Edits to a minibinder against Naegleria prefoldin subunit 1

The target was prefoldin subunit 1 from Naegleria.

Target sequence: MSEKSVSQLIEEQSQIQELIQTILIDQEQINQLRLKHKQASQAEQSIEKMKDDEKIWSCGAGGFFLLTSVKEMRETLSEEKNMCKQEQTELSKHVEESQKLLHSLDPHDVYKLQQQYLQ

Starting binder sequence: SLKEKAKEFVEENIDKFKEIIKEAKEKGEKVYFLIQLPYGGLKPFEISPYDGYEIENPDDLTAEDFEKLLLKDN

The two are predicted to dock like this:
């Protein structure tokens, strides 16, 4: 029980490294989703007093200008906020699950401390 | 930064902004823009007729005026 083969130790270390990378990627995605949610909320505030039938120019990547209605823009912004919140919740659950598995493989948090220093 | 990217977008497209604003003024219409930045979804840089610092005399707007309006929003 107390003896692990060199092959088992190498495999466990590889799994630990993959988990750490997954957690870092997920946390960065969560940060980007929080930013997207904030930006959509700010856009909703900026059009809050406009009427649904008023027009707004949506100016996007590549220099594409599209005239749309405020109603359509509110619907787009609301959907974007909902998707960001749902994705944040799902990713947060995955991060928690990954952190639990990482702790089961690295119970003394050796690689978790290395992650802190590498940032 | 988002501010720097918004400034670059405006500079690259200043003639399109002026064209839209001039046509709106000729029709007696107000104009509002929402600028989508390439890396982070929608970023509202409002140039709104509901703010006293935005587009009241669009024929007189310069690239410097546009930059000033965009910088005000951060």
């Amino acid at each position: 029980m107390s003896e692990k083969s060199v092959s088992q130790l190498i495999e466990e270390q590889s799994q630990i490294q993959e988990l750490i990378q997954t957690i870092l990627i997920d946390q960065e995605q969560i940060n980007q989703l929080r930013l997207k949610h904030k930006q959509a909320s700010q856009a909703e505030q900026s059009i809050e007093k406009m009427k649904d039938d008023e027009k707004i120019w949506s100016c996007g990547a590549g220099g594409f200008f599209l005239l749309t209605s405020v109603k359509e823009m509110r619907e787009t912004l609301s959907e974007e906020k909902n998707m960001c919140k749902q994705e944040q919740t799902e990713l947060s659950k995955h991060v928690e699950e990954s952190q639990k598995l990482l702790h089961s493989l690295d119970p003394h948090d050796v690689y978790k401390l290395q992650q802190q220093y590498l940032q | 930064s988002l501010k720097e990217k918004a400034k670059e977008f405006v500079e690259e497209n200043i003639d399109k902004f002026k064209e839209i604003i001039k046509e709106a003024k000729e029709k007696g219409e107000k104009v509002y823009f929402l600028i989508q930045l390439p890396y982070g979804g929608l970023k509202p840089f409002e140039i709104s007729p509901y703010d006293g610092y935005e587009i009241e005399n669009p024929d007189d707007l310069t690239a410097e005026d546009f930059e000033k309006l965009l910088l005000k929003d951060n």

All structures and outcomes below were predicted by a structural model, and none has been checked by experiment.

Round 1 made the binder edits K16M, F17L and P44T, and the modelled interaction stayed about as strong as in the starting design, which remained the reference. In the first helix, M16 and L17 still lay against target F65, but L17 lacked the phenylalanine's contact with target C59. On the second strand, proline had only grazed target S46, whereas T44 hydrogen-bonded to it and also reached target A43. Gains and losses may have cancelled.

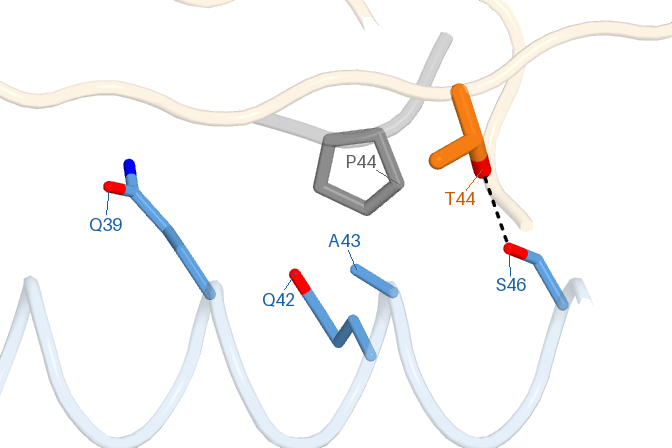
P44T is shown near target Q39, Q42, A43 and S46, with the old side chain gray, the new one orange and target residues blue. The close-ups each come from a single predicted structure, whose polar contacts are dashed; the discussion ignores those that don't recur across predictions.

Round 2 tried V31T, L34V and Y50D, which weakened the modelled interaction. L34, on the binder's first strand, had touched target A43, I56 and M73. Valine kept the backbone hydrogen bonds to target W57 and C59 but fell short of A43. That lost packing is the likeliest cause, since binder position 31 only brushed the target and position 50 had no lasting contact.

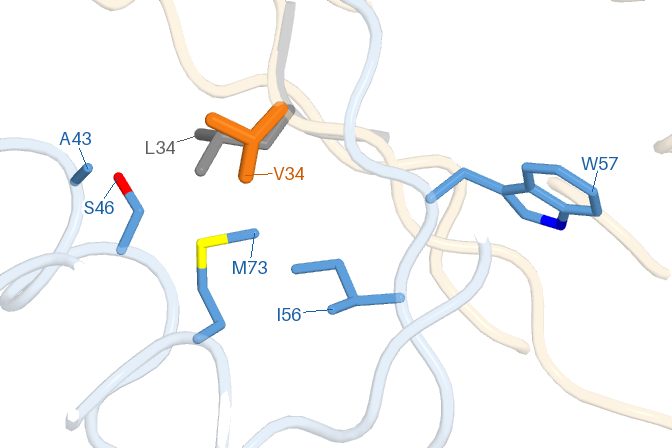
L34V is shown with target A43, I56, W57 and M73.

Q36D and P38G, in round 3, made little difference to the modelled interaction. Binder residue 36 bonded to target C59 backbone to backbone, which aspartate did as well as glutamine. Neither proline nor glycine at 38 engaged the target here.

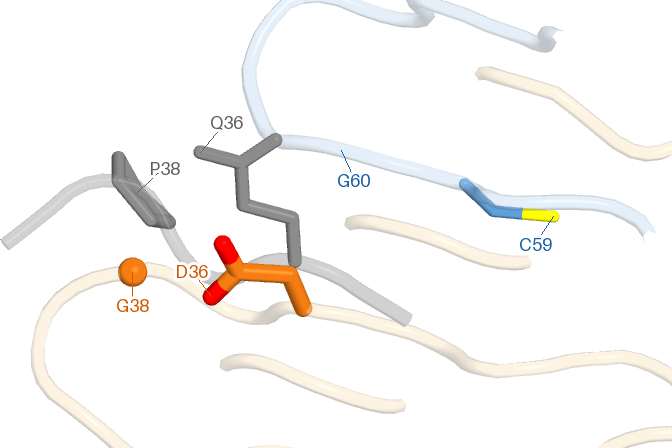
Q36D and P38G are shown beside target C59 and G60.

Round 4 combined L2N, F17A and F33H, and the modelled interaction became far weaker, with no reliable placement of the binder. Binder L2 had been clear of the target, but F17 had covered target C59 and F65, and F33 had covered W57 and C59. Shrinking one ring to a methyl group and making the other polar probably stripped this hydrophobic patch of its partners.

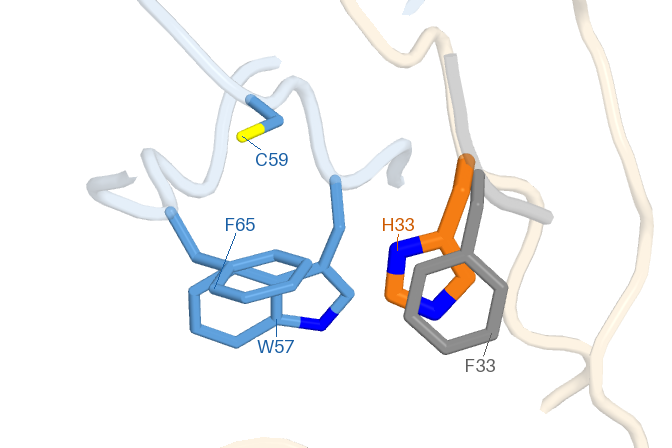
F33H is shown with target W57, C59 and F65.

With F17Y, I35F and P44F in round 5, the modelled interaction weakened. The binding arrangement became uncertain, so new contacts could not be read. Binder I35 and P44 had only skimmed target C59 and S46. Two new rings there, or a hydroxyl on F17, may have been hard to accommodate.

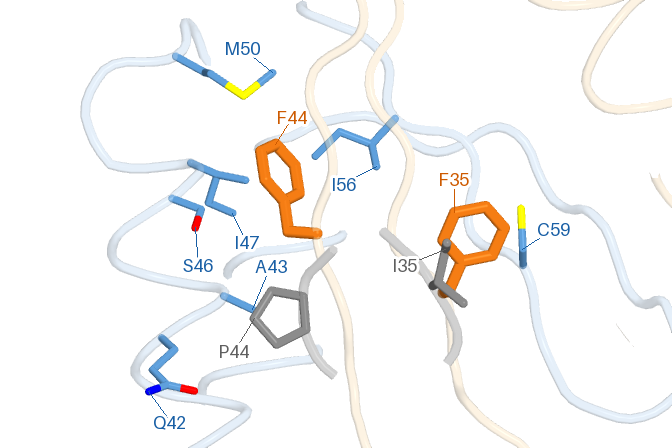
P44F and I35F are shown with target A43, S46, I47, I56 and C59.

Round 6 introduced Y32S, Q36D and E46I, leaving the modelled interaction essentially level. On the first strand, S32 gave up the tyrosine's contact with target M50 but retained target I56 and the backbone bond to W57. Binder I46 reached target S46 and I47, which glutamate had not, perhaps offsetting that loss. D36 kept its backbone bond.

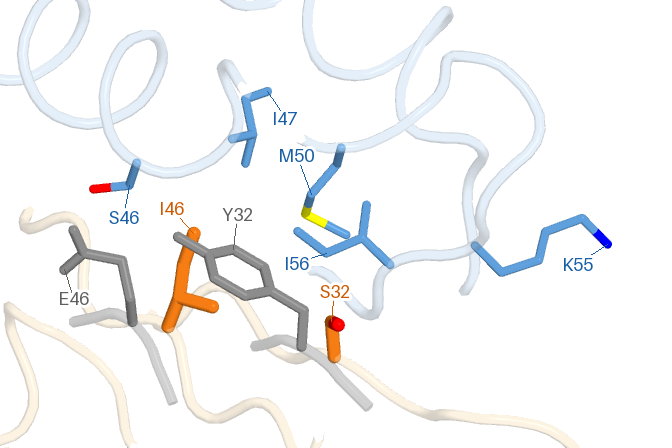
Y32S and E46I are shown near target S46, I47, M50 and I56.

Round 7 paired F9G with I35L and produced a much weaker modelled interaction, without a dependable binding position. Binder F9 had rested on target C59, G60 and F65. Glycine removes that ring and tends to destabilize a helix, which seems a larger disturbance than exchanging the lightly engaged I35 for its isomer.

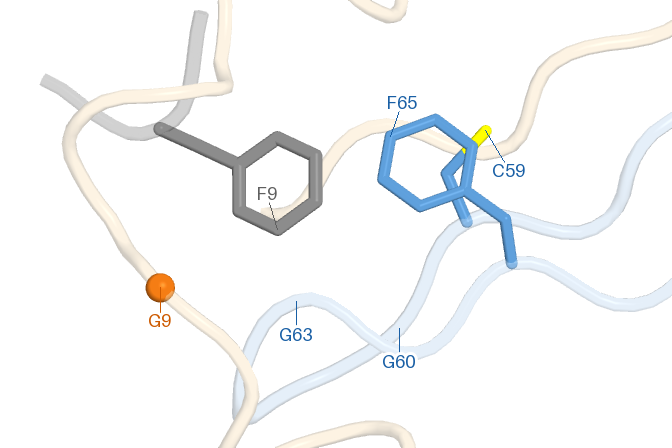
F9G, laid onto the earlier design's pose, is shown with target C59, G60, G63 and F65.

After F17Y and I20L in round 8, the modelled interaction was far weaker, and the model could not settle on a complex. Both binder residues had touched target F65, with I20 also meeting W57. These are conservative substitutions, so the patch may be sensitive to an added hydroxyl or altered branching.

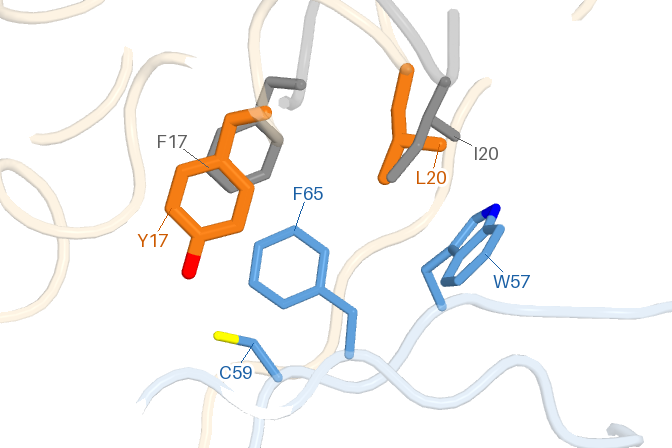
I20L and F17Y are shown with target W57, C59 and F65.

Round 9 brought together N13D, F33Y and L34V, sharply weakening the modelled interaction and leaving the binder's position unresolved. The edits put a charge where binder N13 had met target F65, added a hydroxyl to the ring facing target W57 and C59, and shortened L34 again. Any of these could have contributed.

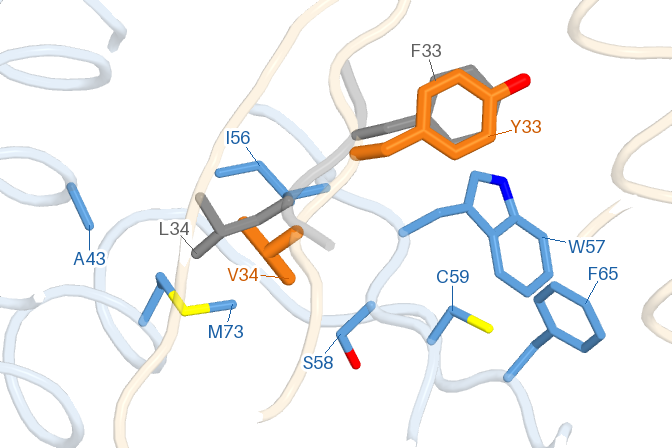
L34V and F33Y are shown with target A43, I56, W57, C59 and M73.

Round 10 made Y32S, Q36D and P44L, and the modelled interaction grew stronger. This design became the reference, carrying all three edits forward. S32 and D36 behaved as in round 6, while L44 settled against target S46, which proline had scarcely reached. Binder K30 also formed a salt bridge with target E54. Since round 6 had E46I in place of P44L and gained nothing, the leucine probably helped, at least in this combination.

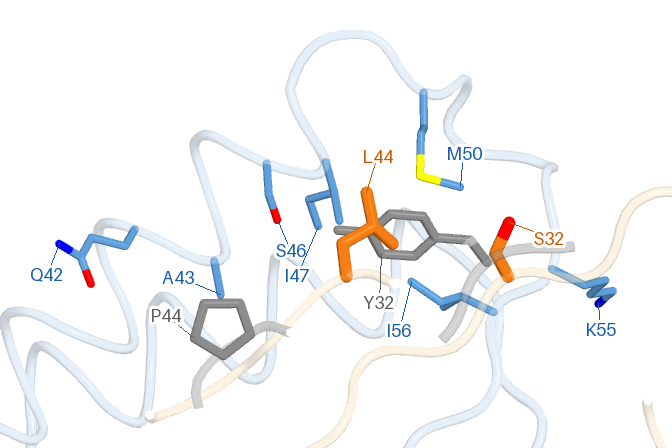
Y32S and P44L are shown with target A43, S46, I47, M50 and I56.

K16H and F33H followed in round 11, and the modelled interaction fell far below the new reference, with no trustworthy complex. Binder K16 had leaned on target F65, presumably through its long aliphatic stem. Histidine lacks that stem, and at 33 it again offered a polar ring to target W57 and C59.

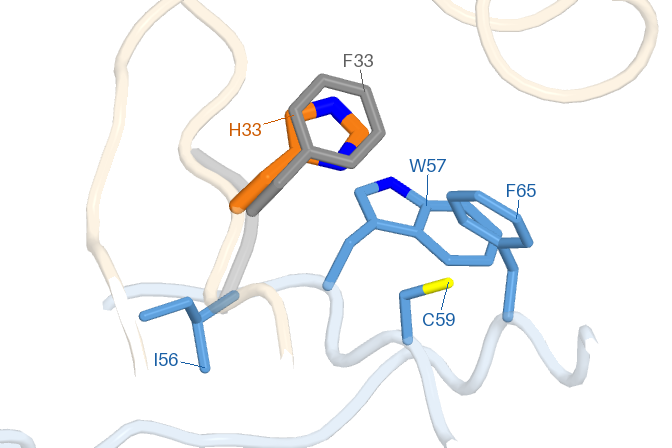
F33H is shown beside target I56, W57, C59 and F65.

Round 12 tested F33V and L42M, which left the modelled interaction much weaker and the docking uncertain. Binder L42 had touched target A43 from the second strand. Valine is hydrophobic but much smaller than phenylalanine, suggesting that position 33 needed size as well, although L42M may have shared the blame.

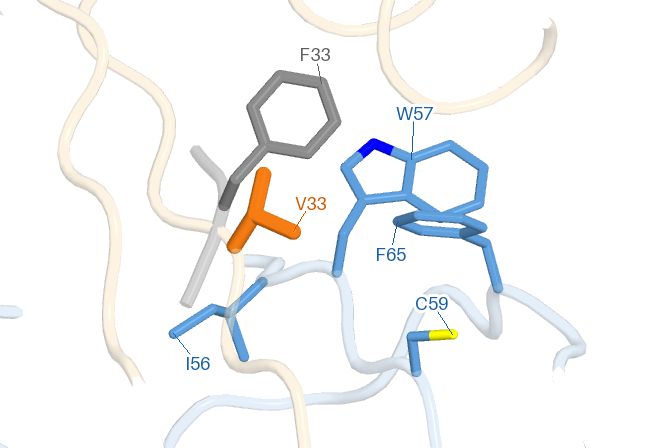
F33V is shown with target I56, W57, C59 and F65.

In round 13, N13K and S32E greatly weakened the modelled interaction, and no convincing arrangement emerged. Both put charges where neutral binder residues had met hydrophobic ones, target F65 and I56 respectively. The cost of shielding those charges from water is a plausible explanation.

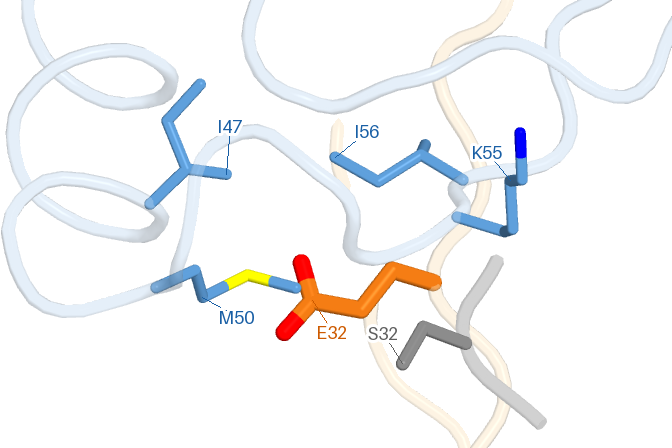
S32E is shown near target I47, M50, K55 and I56.

Round 14 applied F17M, S32F and E46V, and the modelled interaction came out weaker. Binder F32 reached target M50, but M17 kept target F65 while losing C59, and V46 lost a faint contact with M50. The binder also shifted, breaking the salt bridge between its K30 and target E54 and drawing its F33 from target C59 toward F65. The added contacts apparently did not repay those losses.

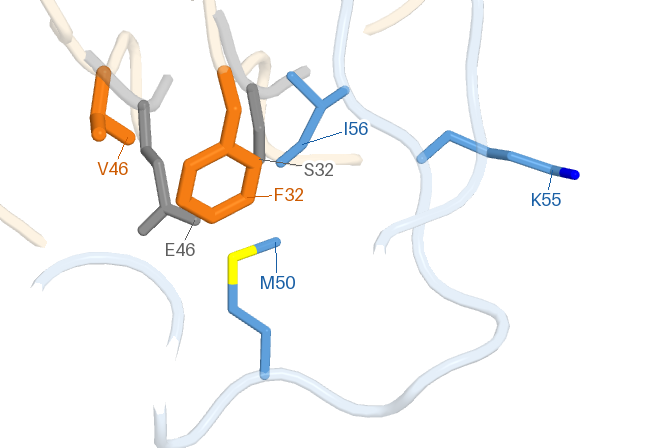
S32F and E46V are shown with target M50, K55 and I56.

F9S and G41H, in round 15, gave a far weaker modelled interaction. Binder S9 lost the ring's contacts with target C59 and G60. H41 gained a backbone hydrogen bond to target Q39, and binder D36 gained one to target A61, but these did not compensate. Together with round 7, this pointed to a need for the large side chain at 9.

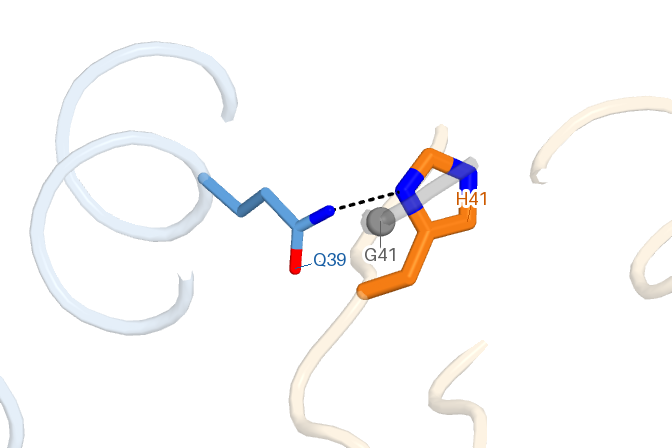
G41H is shown beside target Q39.

Round 16 made P38G and E67A, and the modelled interaction strengthened, so both passed into the reference. Binder G38 and its neighbor Y39 now hydrogen-bonded through their backbones to target Q39, and binder K16 bonded to the backbone of target G63. Replacing proline frees an amide and loosens the chain, which may have allowed this. However, P38G had made no such contact in round 3, so any benefit probably depended on the other edits present. Binder position 67, in the third helix, stayed away from the target.

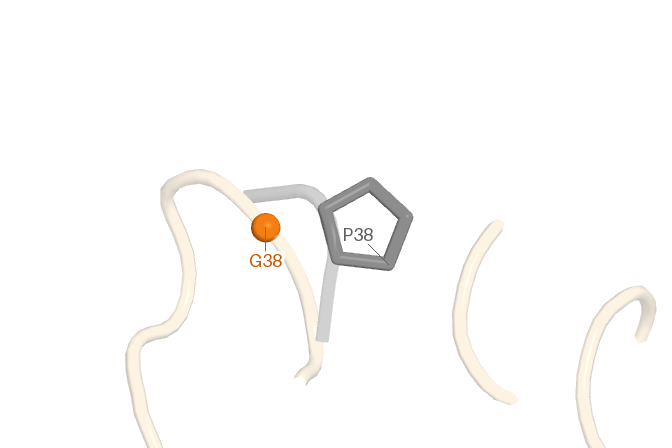
P38G is shown with no target residue close enough to be drawn.

With F17L, L34V and L44A in round 17, the modelled interaction became much weaker. L17 still touched target F65, but V34 again lost target A43, and A44 only grazed S46 where leucine had covered target S46 and M50. Binder F9, K16 and F33 also lost contacts. F17L had been tolerated in round 1, making the shortened strand residues the likelier causes.

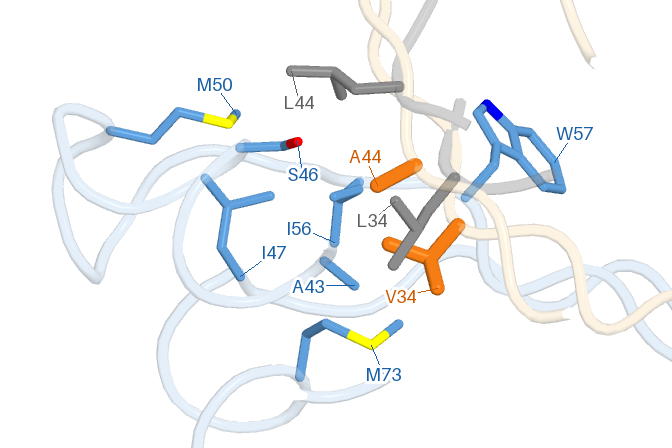
L34V and L44A are shown with target A43, S46, M50, I56 and M73.

Round 18 introduced Y39L and G52L, and the modelled interaction became stronger, making this the reference. In a binder loop, L39 lost the backbone bond to target Q39 and only brushed target L35 and Q39. Binder K16 traded its bond to target G63 for contact with W57, and L52 did not touch the target. These contacts do not explain the gain, though replacing glycine may have steadied the binder's second helix.

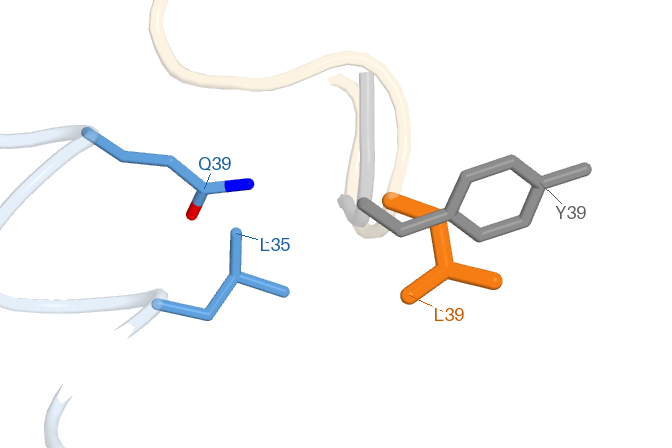
Y39L is shown with target L35 and Q39.

That design was the best overall, with a confidently predicted interface and a far stronger modelled interaction than the start. It carried Y32S, Q36D, P38G, Y39L, P44L, G52L and E67A.

Final binder sequence: SLKEKAKEFVEENIDKFKEIIKEAKEKGEKVSFLIDLGLGGLKLFEISPYDLYEIENPDDLTAEDFAKLLLKDN

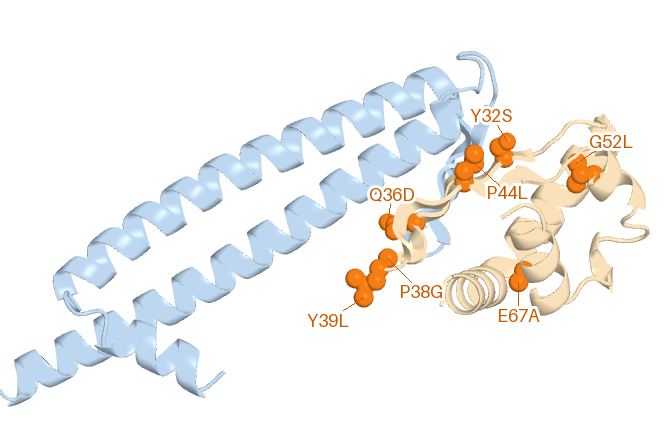
The final complex is shown with the target pale blue, the binder pale orange and side chains that differ from the start as orange spheres.

The predictions favor a binder that pairs a strand with target W57 and C59, through the backbones of positions 32, 34 and 36, and covers the hydrophobic surfaces on both sides. Against target W57, C59 and F65, they favor keeping binder F9, F17, I20 and F33, with a neutral residue at 13 and a long side chain at 16. Toward target A43, S46, I47, M50, I56 and M73, they favor leucine at binder positions 34 and 44, with serine sufficient at 32. At the edges, the best design used binder K30 to reach target E54 and G38 to reach target Q39.

The predictions argue against small residues at binder position 9, histidine, tyrosine or valine at 33, alanine or tyrosine at 17, valine at 34, and charges at 13 or 32. Every edit came with others, so these preferences remain inferences, best supported where the same pattern recurred across rounds.